Student: The target is a bacterial zinc transporter, possibly just one domain: MTHDHDHSHDHSHDHNYSQDHDHSHTHGTGQAHSHDHTHELTFEQKLEKLFSHWIDHNDSHKDTFYTWAGRAKEAGLDKIAANIEKAGKLSEDVTLQLRDALNKLKG

The starting nanobody, numbered sequentially like the target, is: EVQLVESGGGLVQPGRSLTLSCAASGFVSIIDTMGWYRQAPGKQRELVAAILNRSTSYADSVKGRFTISRDNAKNSIYLQMNSLRPEDTALYYCAAQIKRTTDQYWGQGTQVTVSS

Computed backbone of the complex, before any changes:
């Protein structure tokens, strides 16, 4: 049962696989990266995958905020519902920024 | 599948206004963000304005002059372009982005030319 947190390590990746070690892959002459491995993602490719994950998760939270703002309003909790609605709107702005950044990266 | 059809481009003098329209059809329920992008000759395509529900975003160069709006009943967005300048000359594309993904659909583009 591994629950991977985001700072996971995937070591980089994918598993592609890679040699997974304790840290030191000393093979190389001490270089911090082995640029000769073809299954490593570039920084831009990693960032593009992050944008994909961020947009997916952020939009899921946004939808949940709006669903529960509606339920709070039905329960008569108008001030609480207003805060949750505002959280939904802020989440929309987050998605707009992430999409703009992604288009700049790909363009 | 989603299809986007833009209209409203044309040739106008500086200082005048135009309104662009983009109608979406097909499986429109999967769209959440829509927007306008433009590409001038020799330049990269750039965001002009985007809208998601009640939130909008604009390029700095068009803030205060352009307004994006959305009519969900018609599955359409609009771009009101006021105080047009020659540097607004470009091919304007409508884009629709799919809920929770980076997938997107593009229209064919409509030309806006601002010239004396």
């Amino acid at each position: 049962m591994t629950h991977d947190h985001d700072h996971s390590h995937d070591h980089s990746h994918d598993h592609n696989y890679s040699q997974d070690h304790d840290h030191s892959h000393t093979h190389g002459t001490g270089q911090a990266h082995s640029h000769d491995h073809t299954h490593e993602l570039t920084f831009e490719q990693k960032l593009e995958k992050l944008f994909s994950h961020w947009i997916d998760h952020n939009d899921s939270h946004k939808d949940t905020f709006y669903t529960w703002a509606g339920r709070a309003k039905e329960a008569g909790l108008d001030k609480i519902a207003a805060n949750i609605e505002k959280a939904g709107k802020l989440s929309e702005d987050v998605t707009l920024q992430l999409r703009d950044a992604l288009n700049k990266l790909k363009g | 599948e989603v299809q986007l059809v833009e209209s409203g481009g044309g040739l106008v003098q500086p200082g005048r206004s135009l309104t662009l329209s983009c109608a979406a059809s097909g499986f429109v329920s999967i769209i959440d963000t829509m927007g306008w992008y433009r590409q001038a000759p020799g330049k990269q395509r750039e965001l002009v304005a985007a809208i998601l529900n009640r939130s909008t975003s604009y390029a700095d160069s068009v803030k205060g002059r352009f307004t994006i709006s959305r009519d969900n009943a018609k599955n359409s967005i609009y771009l009101q372009m006021n105080s047009l300048r020659p540097e607004d000359t470009a091919l304007y594309y409508c884009a629709a982005q799919i809920k929770r993904t980076t997938d997107q659909y593009w229209g064919q583009g409509t030309q806006v030319t601002v010239s004396s």

Where do they meet?

Tutor: All structures and outcomes here are computed, and none has been checked by experiment. The site is helical and highly charged. The nanobody's CDR1 meets target Lys62 and Arg99, CDR2 covers target Glu92 and Leu96, and CDR3 reaches target Asp56, Asp59, Arg99 and Leu102. Each trial mutates the best nanobody so far, called the template.

Student: What happens with Thr56 to Phe and Ser57 to Tyr?

Tutor: The result is a comparable predicted binder, so the template stays. Tyr57 rests against target Leu96 as serine does, and Phe56 finds no stable partner.

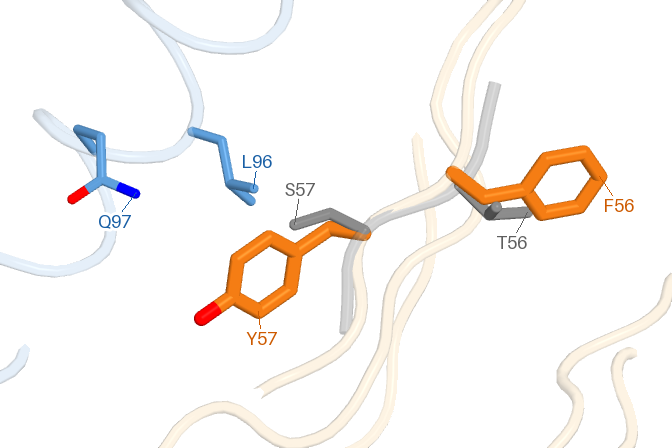
Thr56 to Phe and Ser57 to Tyr near target Leu96, with old side chains gray, new ones orange and target residues blue. The close-ups each come from a single predicted structure, whose polar contacts are dashed; the text counts only contacts that most of the models share.

Student: And Ser57 to Lys with Arg100 to Gly?

Tutor: That is a far poorer predicted binder, with no reliable pose. Glycine cannot make Arg100's salt bridge to target Asp56, a likely cost, though lysine beside the target's hydrophobic Leu96 may also hurt.

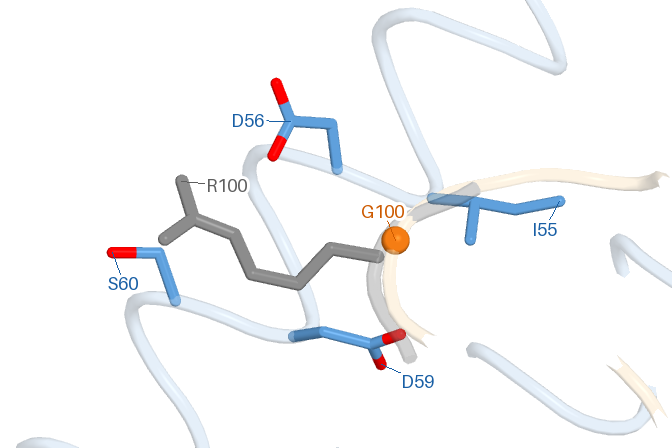
Arg100 to Gly near target Asp56 and Asp59.

Student: What about Arg54 to Pro with Ser57 to Tyr?

Tutor: It is a much poorer predicted binder and cannot be placed confidently. Tyr57 is tolerated earlier, so suspicion falls on proline. Arg54 only grazes the target, but proline may distort CDR2's backbone.

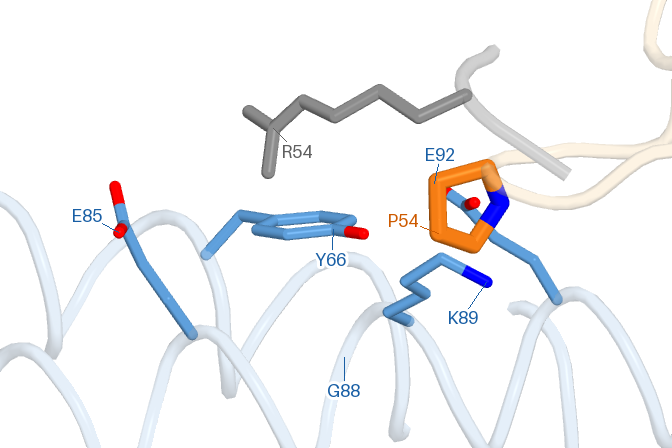
Arg54 to Pro near target Tyr66 and Glu92.

Student: Asp32 to Asn and Gln97 to Trp?

Tutor: This better predicted binder becomes the template. Asp32 forms salt bridges with target Lys62 and Arg99 but sits near the negative Asp59. Neutral asparagine hydrogen-bonds to target Asp59 and Arg99, plausibly relieving repulsion. Trp97 keeps glutamine's packing against that arginine with a broader surface. Either mutation could be responsible.

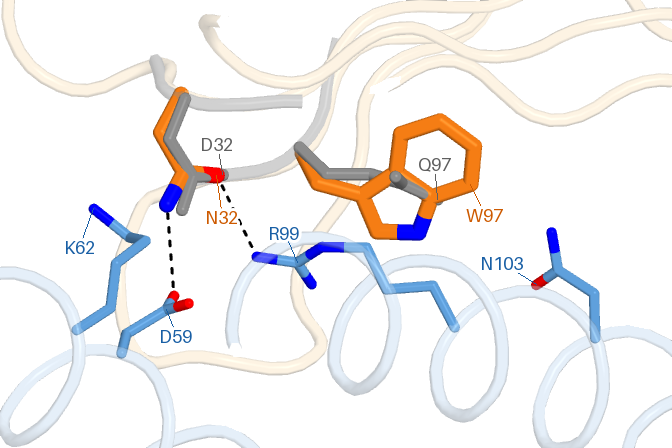
Asp32 to Asn and Gln97 to Trp near target Asp59 and Arg99.

Student: How do Thr56 to Phe and Thr102 to Gln fare?

Tutor: They make a far poorer predicted binder. Thr102 nestles against target Ser52 and Leu102, whereas glutamine keeps only the leucine. The pose moves and CDR1 loses hydrogen bonds. With Phe56 tolerated earlier, the longer glutamine is the likelier cause.

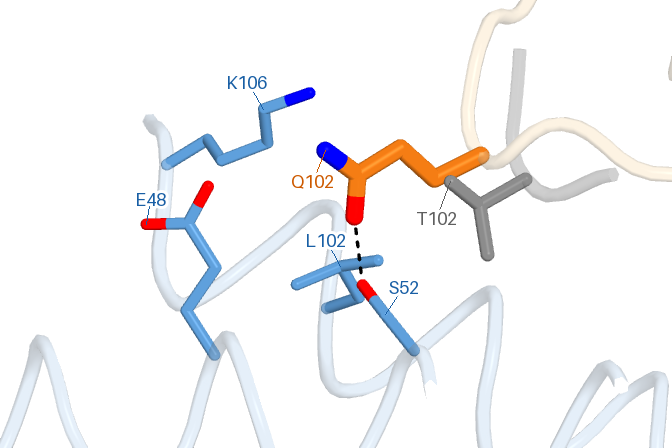
Thr102 to Gln near target Ser52 and Leu102.

Student: Thr101 to Tyr with Gln104 to Ala?

Tutor: The pair yields a poorer predicted binder. Position 101 retains its backbone hydrogen bond to target Arg99, but alanine cannot replace Gln104's bond to target Asn103, which may explain the decline.

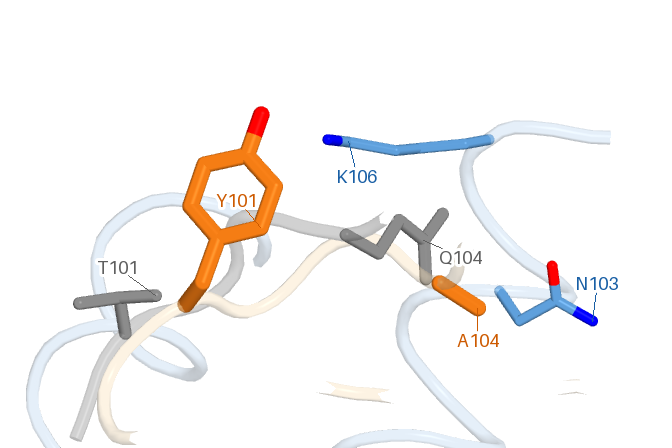
Thr101 to Tyr and Gln104 to Ala near target Asn103.

Student: Suppose we take Trp97 to Ile and Thr101 to Ala.

Tutor: Then we have a far poorer predicted binder, without a dependable pose. Alanine could still make position 101's backbone bond, so losing tryptophan's flat ring against target Arg99 seems the greater cost.

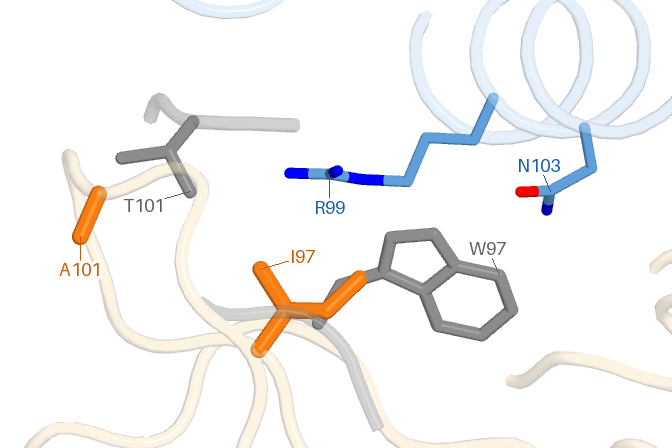
Trp97 to Ile and Thr101 to Ala near target Arg99.

Student: Ser57 to Gly and Arg100 to Glu?

Tutor: This variant is a much poorer predicted binder, its placement uncertain. Glutamate would bring negative charge to target Asp56 and Asp59, which arginine complements. However, both trials replacing Arg100 also change Ser57, so its role is inferred.

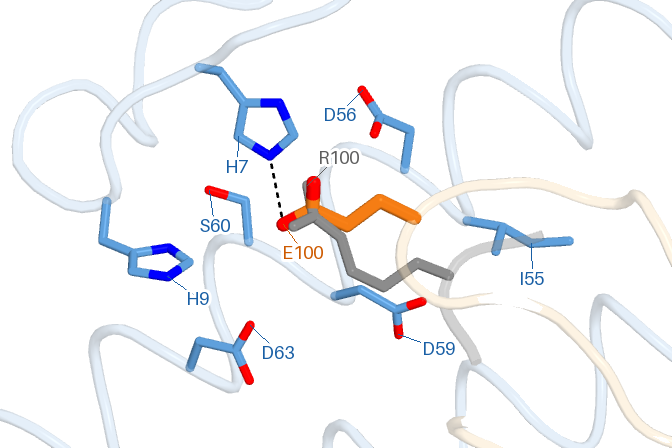
Arg100 to Glu near target Asp56 and Asp59.

Student: What comes of Thr56 to Phe with Trp97 to Tyr?

Tutor: A poorer predicted binder. Tyrosine still lies against target Arg99 and adds a hydrogen bond to target Asn103, but the nanobody's Asn32 and Thr33 lose their bonds to that arginine. Tryptophan may support this cluster better. Phe56 again has no lasting contact.

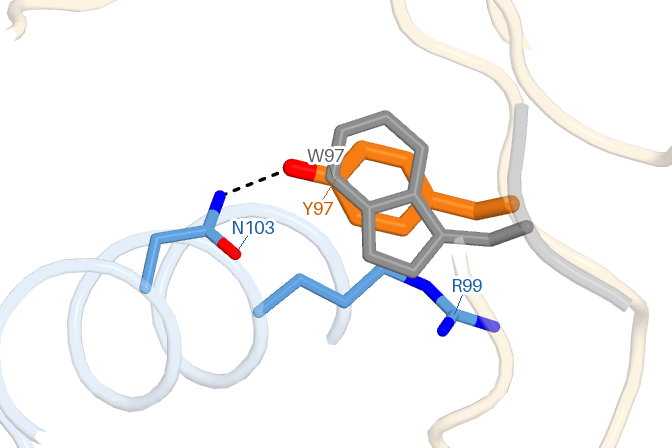
Trp97 to Tyr near target Arg99 and Asn103.

Student: Thr33 to Ile and Ser57 to Gly?

Tutor: Together they give a far poorer predicted binder. Isoleucine lacks threonine's hydroxyl and loses the hydrogen bond to target Arg99, while glycine scarcely reaches target Leu96. Both losses may matter.

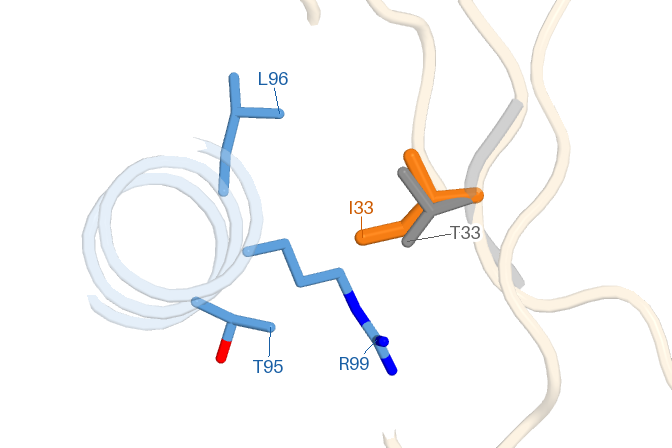
Thr33 to Ile near target Leu96 and Arg99.

Student: And Ile30 to Arg with Asn53 to Gln?

Tutor: That is a better predicted binder, and both mutations enter the template. Asn53 contacts target Glu92; the longer glutamine hydrogen-bonds to target Lys62 while holding that glutamate through its backbone. Neither residue at 30 makes a steady contact, though an indirect contribution remains possible.

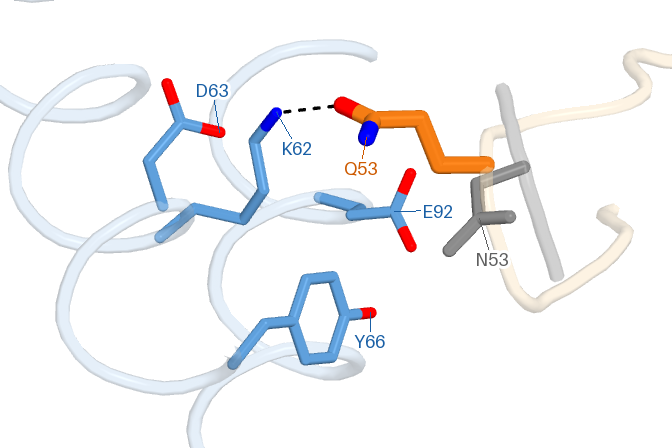
Asn53 to Gln near target Lys62 and Glu92.

Student: Asn32 to Asp and Gln53 to Gly?

Tutor: As a predicted binder it is about level, and the template stands. Asp32 gains a salt bridge to target Arg99 but approaches target Asp59, and glycine gives up Gln53's hydrogen bonds. New packing elsewhere may compensate.

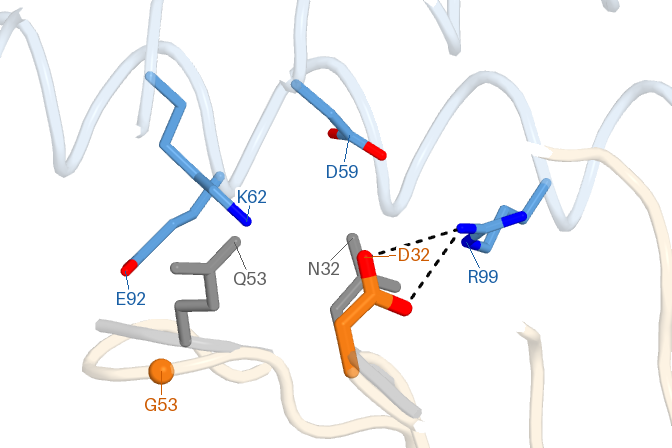
Asn32 to Asp and Gln53 to Gly near target Asp59, Lys62 and Arg99.

Student: What about Gln53 to Tyr and Ile98 to Trp?

Tutor: They produce a poorer predicted binder. Tyrosine leans on target Tyr66 but forfeits hydrogen bonds to target Lys62 and Glu92, while position 98 keeps its backbone bond. Glycine loses those bonds too, so added bulk at either position may be the trouble.

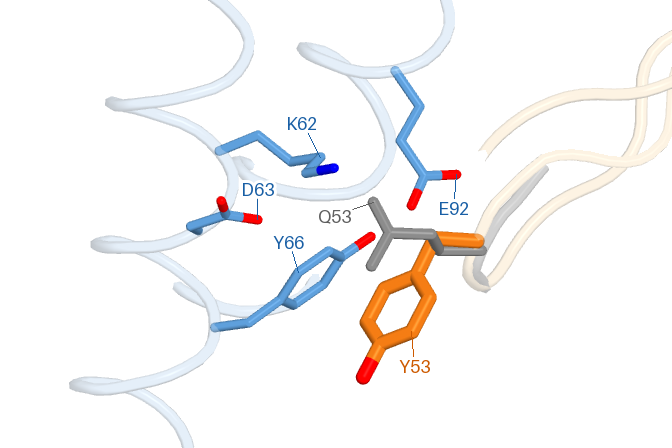
Gln53 to Tyr near target Lys62 and Tyr66.

Student: Ala50 to Ser with Leu52 to Trp?

Tutor: A far poorer predicted binder results, lacking a credible pose. In the template, Ala50 touches target Leu96 and Leu52 touches target Glu92. Serine adds polarity at a hydrophobic contact, and tryptophan may not fit.

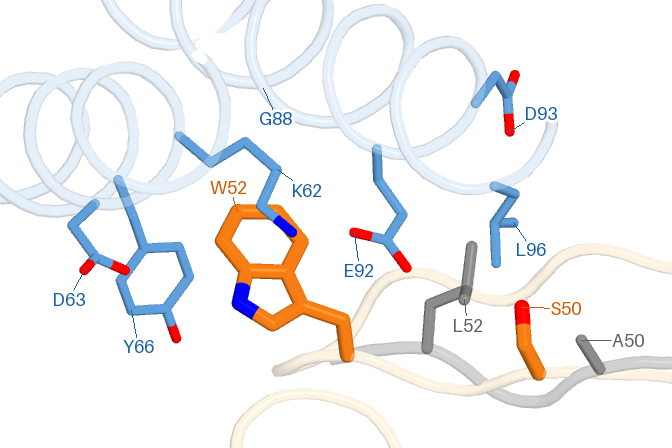
Ala50 to Ser and Leu52 to Trp near target Glu92 and Leu96.

Student: Leu52 to Gly with Thr101 to Ser?

Tutor: This is a better predicted binder and the new template. Glycine gives up leucine's packing against target Glu92, but the nanobody's Ser55 now packs there and forms a hydrogen bond. Removing bulk may let CDR2 settle. Position 101 only skims the target either way, although its contribution cannot be separated.

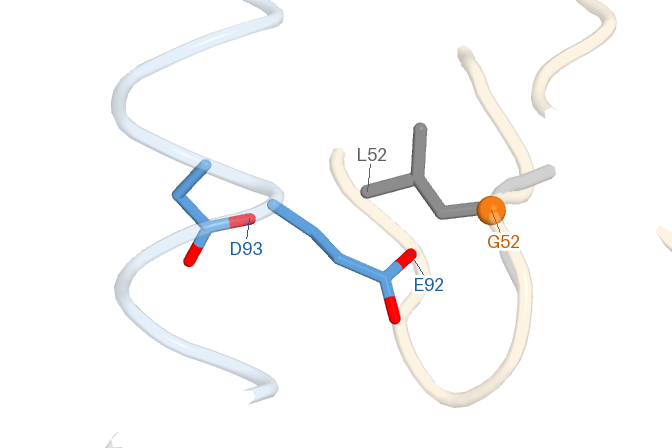
Leu52 to Gly near target Glu92 and Asp93.

Student: How about Gly52 to Gln and Ser101 to Asp?

Tutor: That makes a poorer predicted binder. Gln52 engages target Glu92, but the nanobody's Ser55 loses its packing there, suggesting competition for space. Asp101 forms no salt bridge with nearby target Arg99.

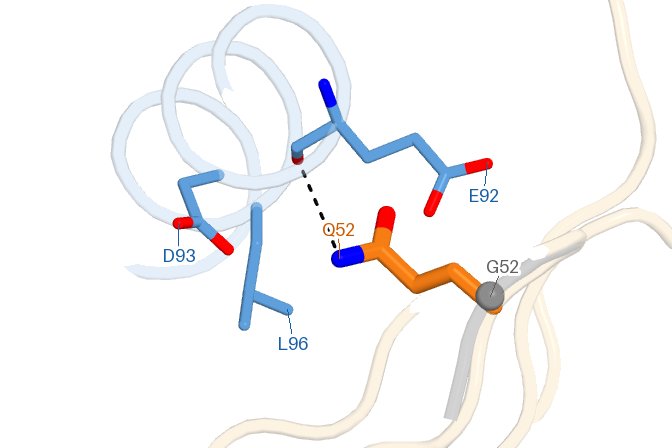
Gly52 to Gln near target Glu92.

Student: Ala50 to Ile and Ser55 to Asp?

Tutor: The variant is a much poorer predicted binder. Isoleucine maintains contact with target Leu96, but aspartate loses serine's hold on target Lys89 and Glu92 and sits near target Asp93. Charge repulsion is a likely cause.

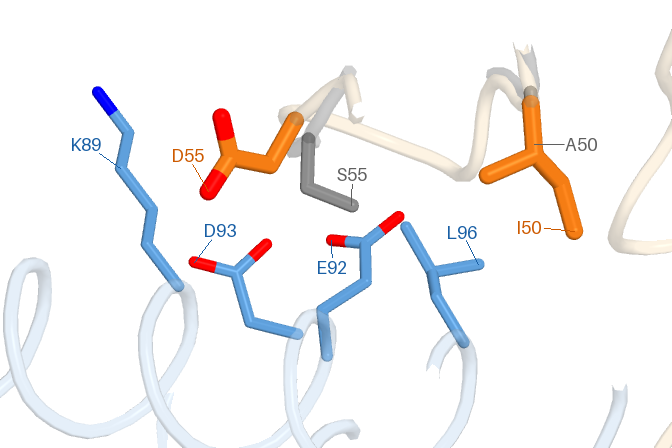
Ala50 to Ile and Ser55 to Asp near target Asp93 and Leu96.

Student: Asn32 to Asp with Gln53 to Glu?

Tutor: It is a similar predicted binder, leaving the template unchanged. Glu53 turns a hydrogen bond with target Lys62 into a salt bridge but lies near target Asp63, while Asp32 faces target Asp59. Attraction and repulsion may cancel.

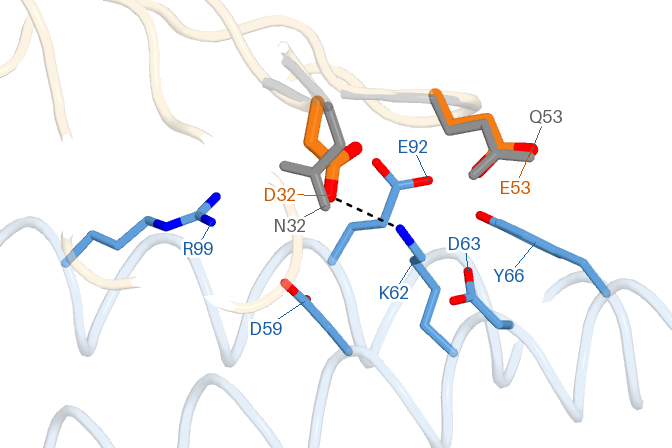
Asn32 to Asp and Gln53 to Glu near target Asp59, Lys62 and Asp63.

Student: And Gly52 to Thr with Lys99 to Phe?

Tutor: Those give a poorer predicted binder. Both old residues hardly contact the target, whereas threonine hydrogen-bonds to target Glu92 and phenylalanine lies against target Asp59 and Asp63. Yet CDR1 loses its bonds to target Asp59 and Arg99, and a nonpolar ring probably suits the acidic patch badly.

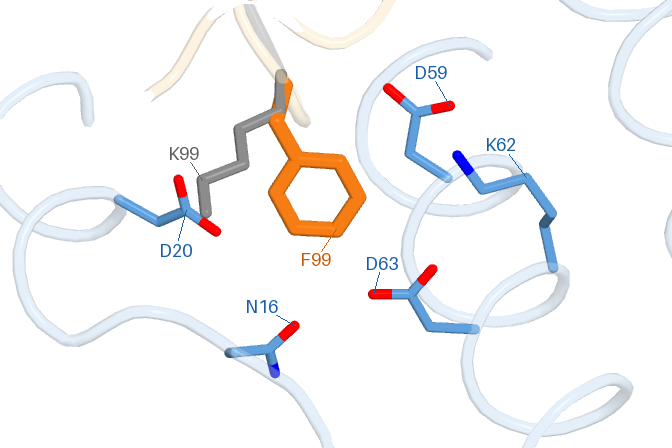
Lys99 to Phe near target Asp59 and Asp63.

Student: Which design is best overall?

Tutor: The template carrying Ile30 to Arg, Asp32 to Asn, Leu52 to Gly, Asn53 to Gln, Gln97 to Trp and Thr101 to Ser. It is a far better predicted binder than the start, with a confidently modelled interface. Its sequence is: EVQLVESGGGLVQPGRSLTLSCAASGFVSRINTMGWYRQAPGKQRELVAAIGQRSTSYADSVKGRFTISRDNAKNSIYLQMNSLRPEDTALYYCAAWIKRSTDQYWGQGTQVTVSS

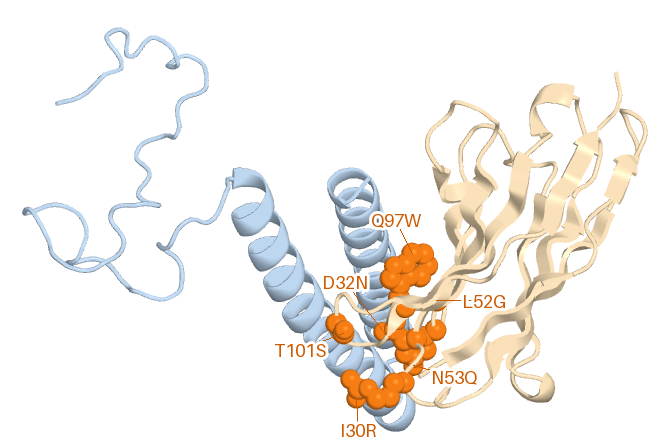
The final complex, with the target pale blue, the nanobody pale orange and mutated side chains as orange spheres.

Student: So what does this target want from a binder?

Tutor: The predictions favor surrounding target Arg99 with a broad aromatic ring at nanobody position 97 and small hydrogen-bonding residues at 32 and 33. In CDR3 they also favor Arg100 against the target's aspartates, compact Thr102, and Gln104 bonding to target Asn103. In CDR2, they favor Ala50 over target Leu96, glycine at 52, a flexible polar residue at 53 toward target Lys62, and neutral Ser55 beside target Glu92.

They disfavor acids at 55 and 100, bulk at 52, proline at 54 and replacing Trp97. Because the mutations come in pairs, each single-position preference remains an inference.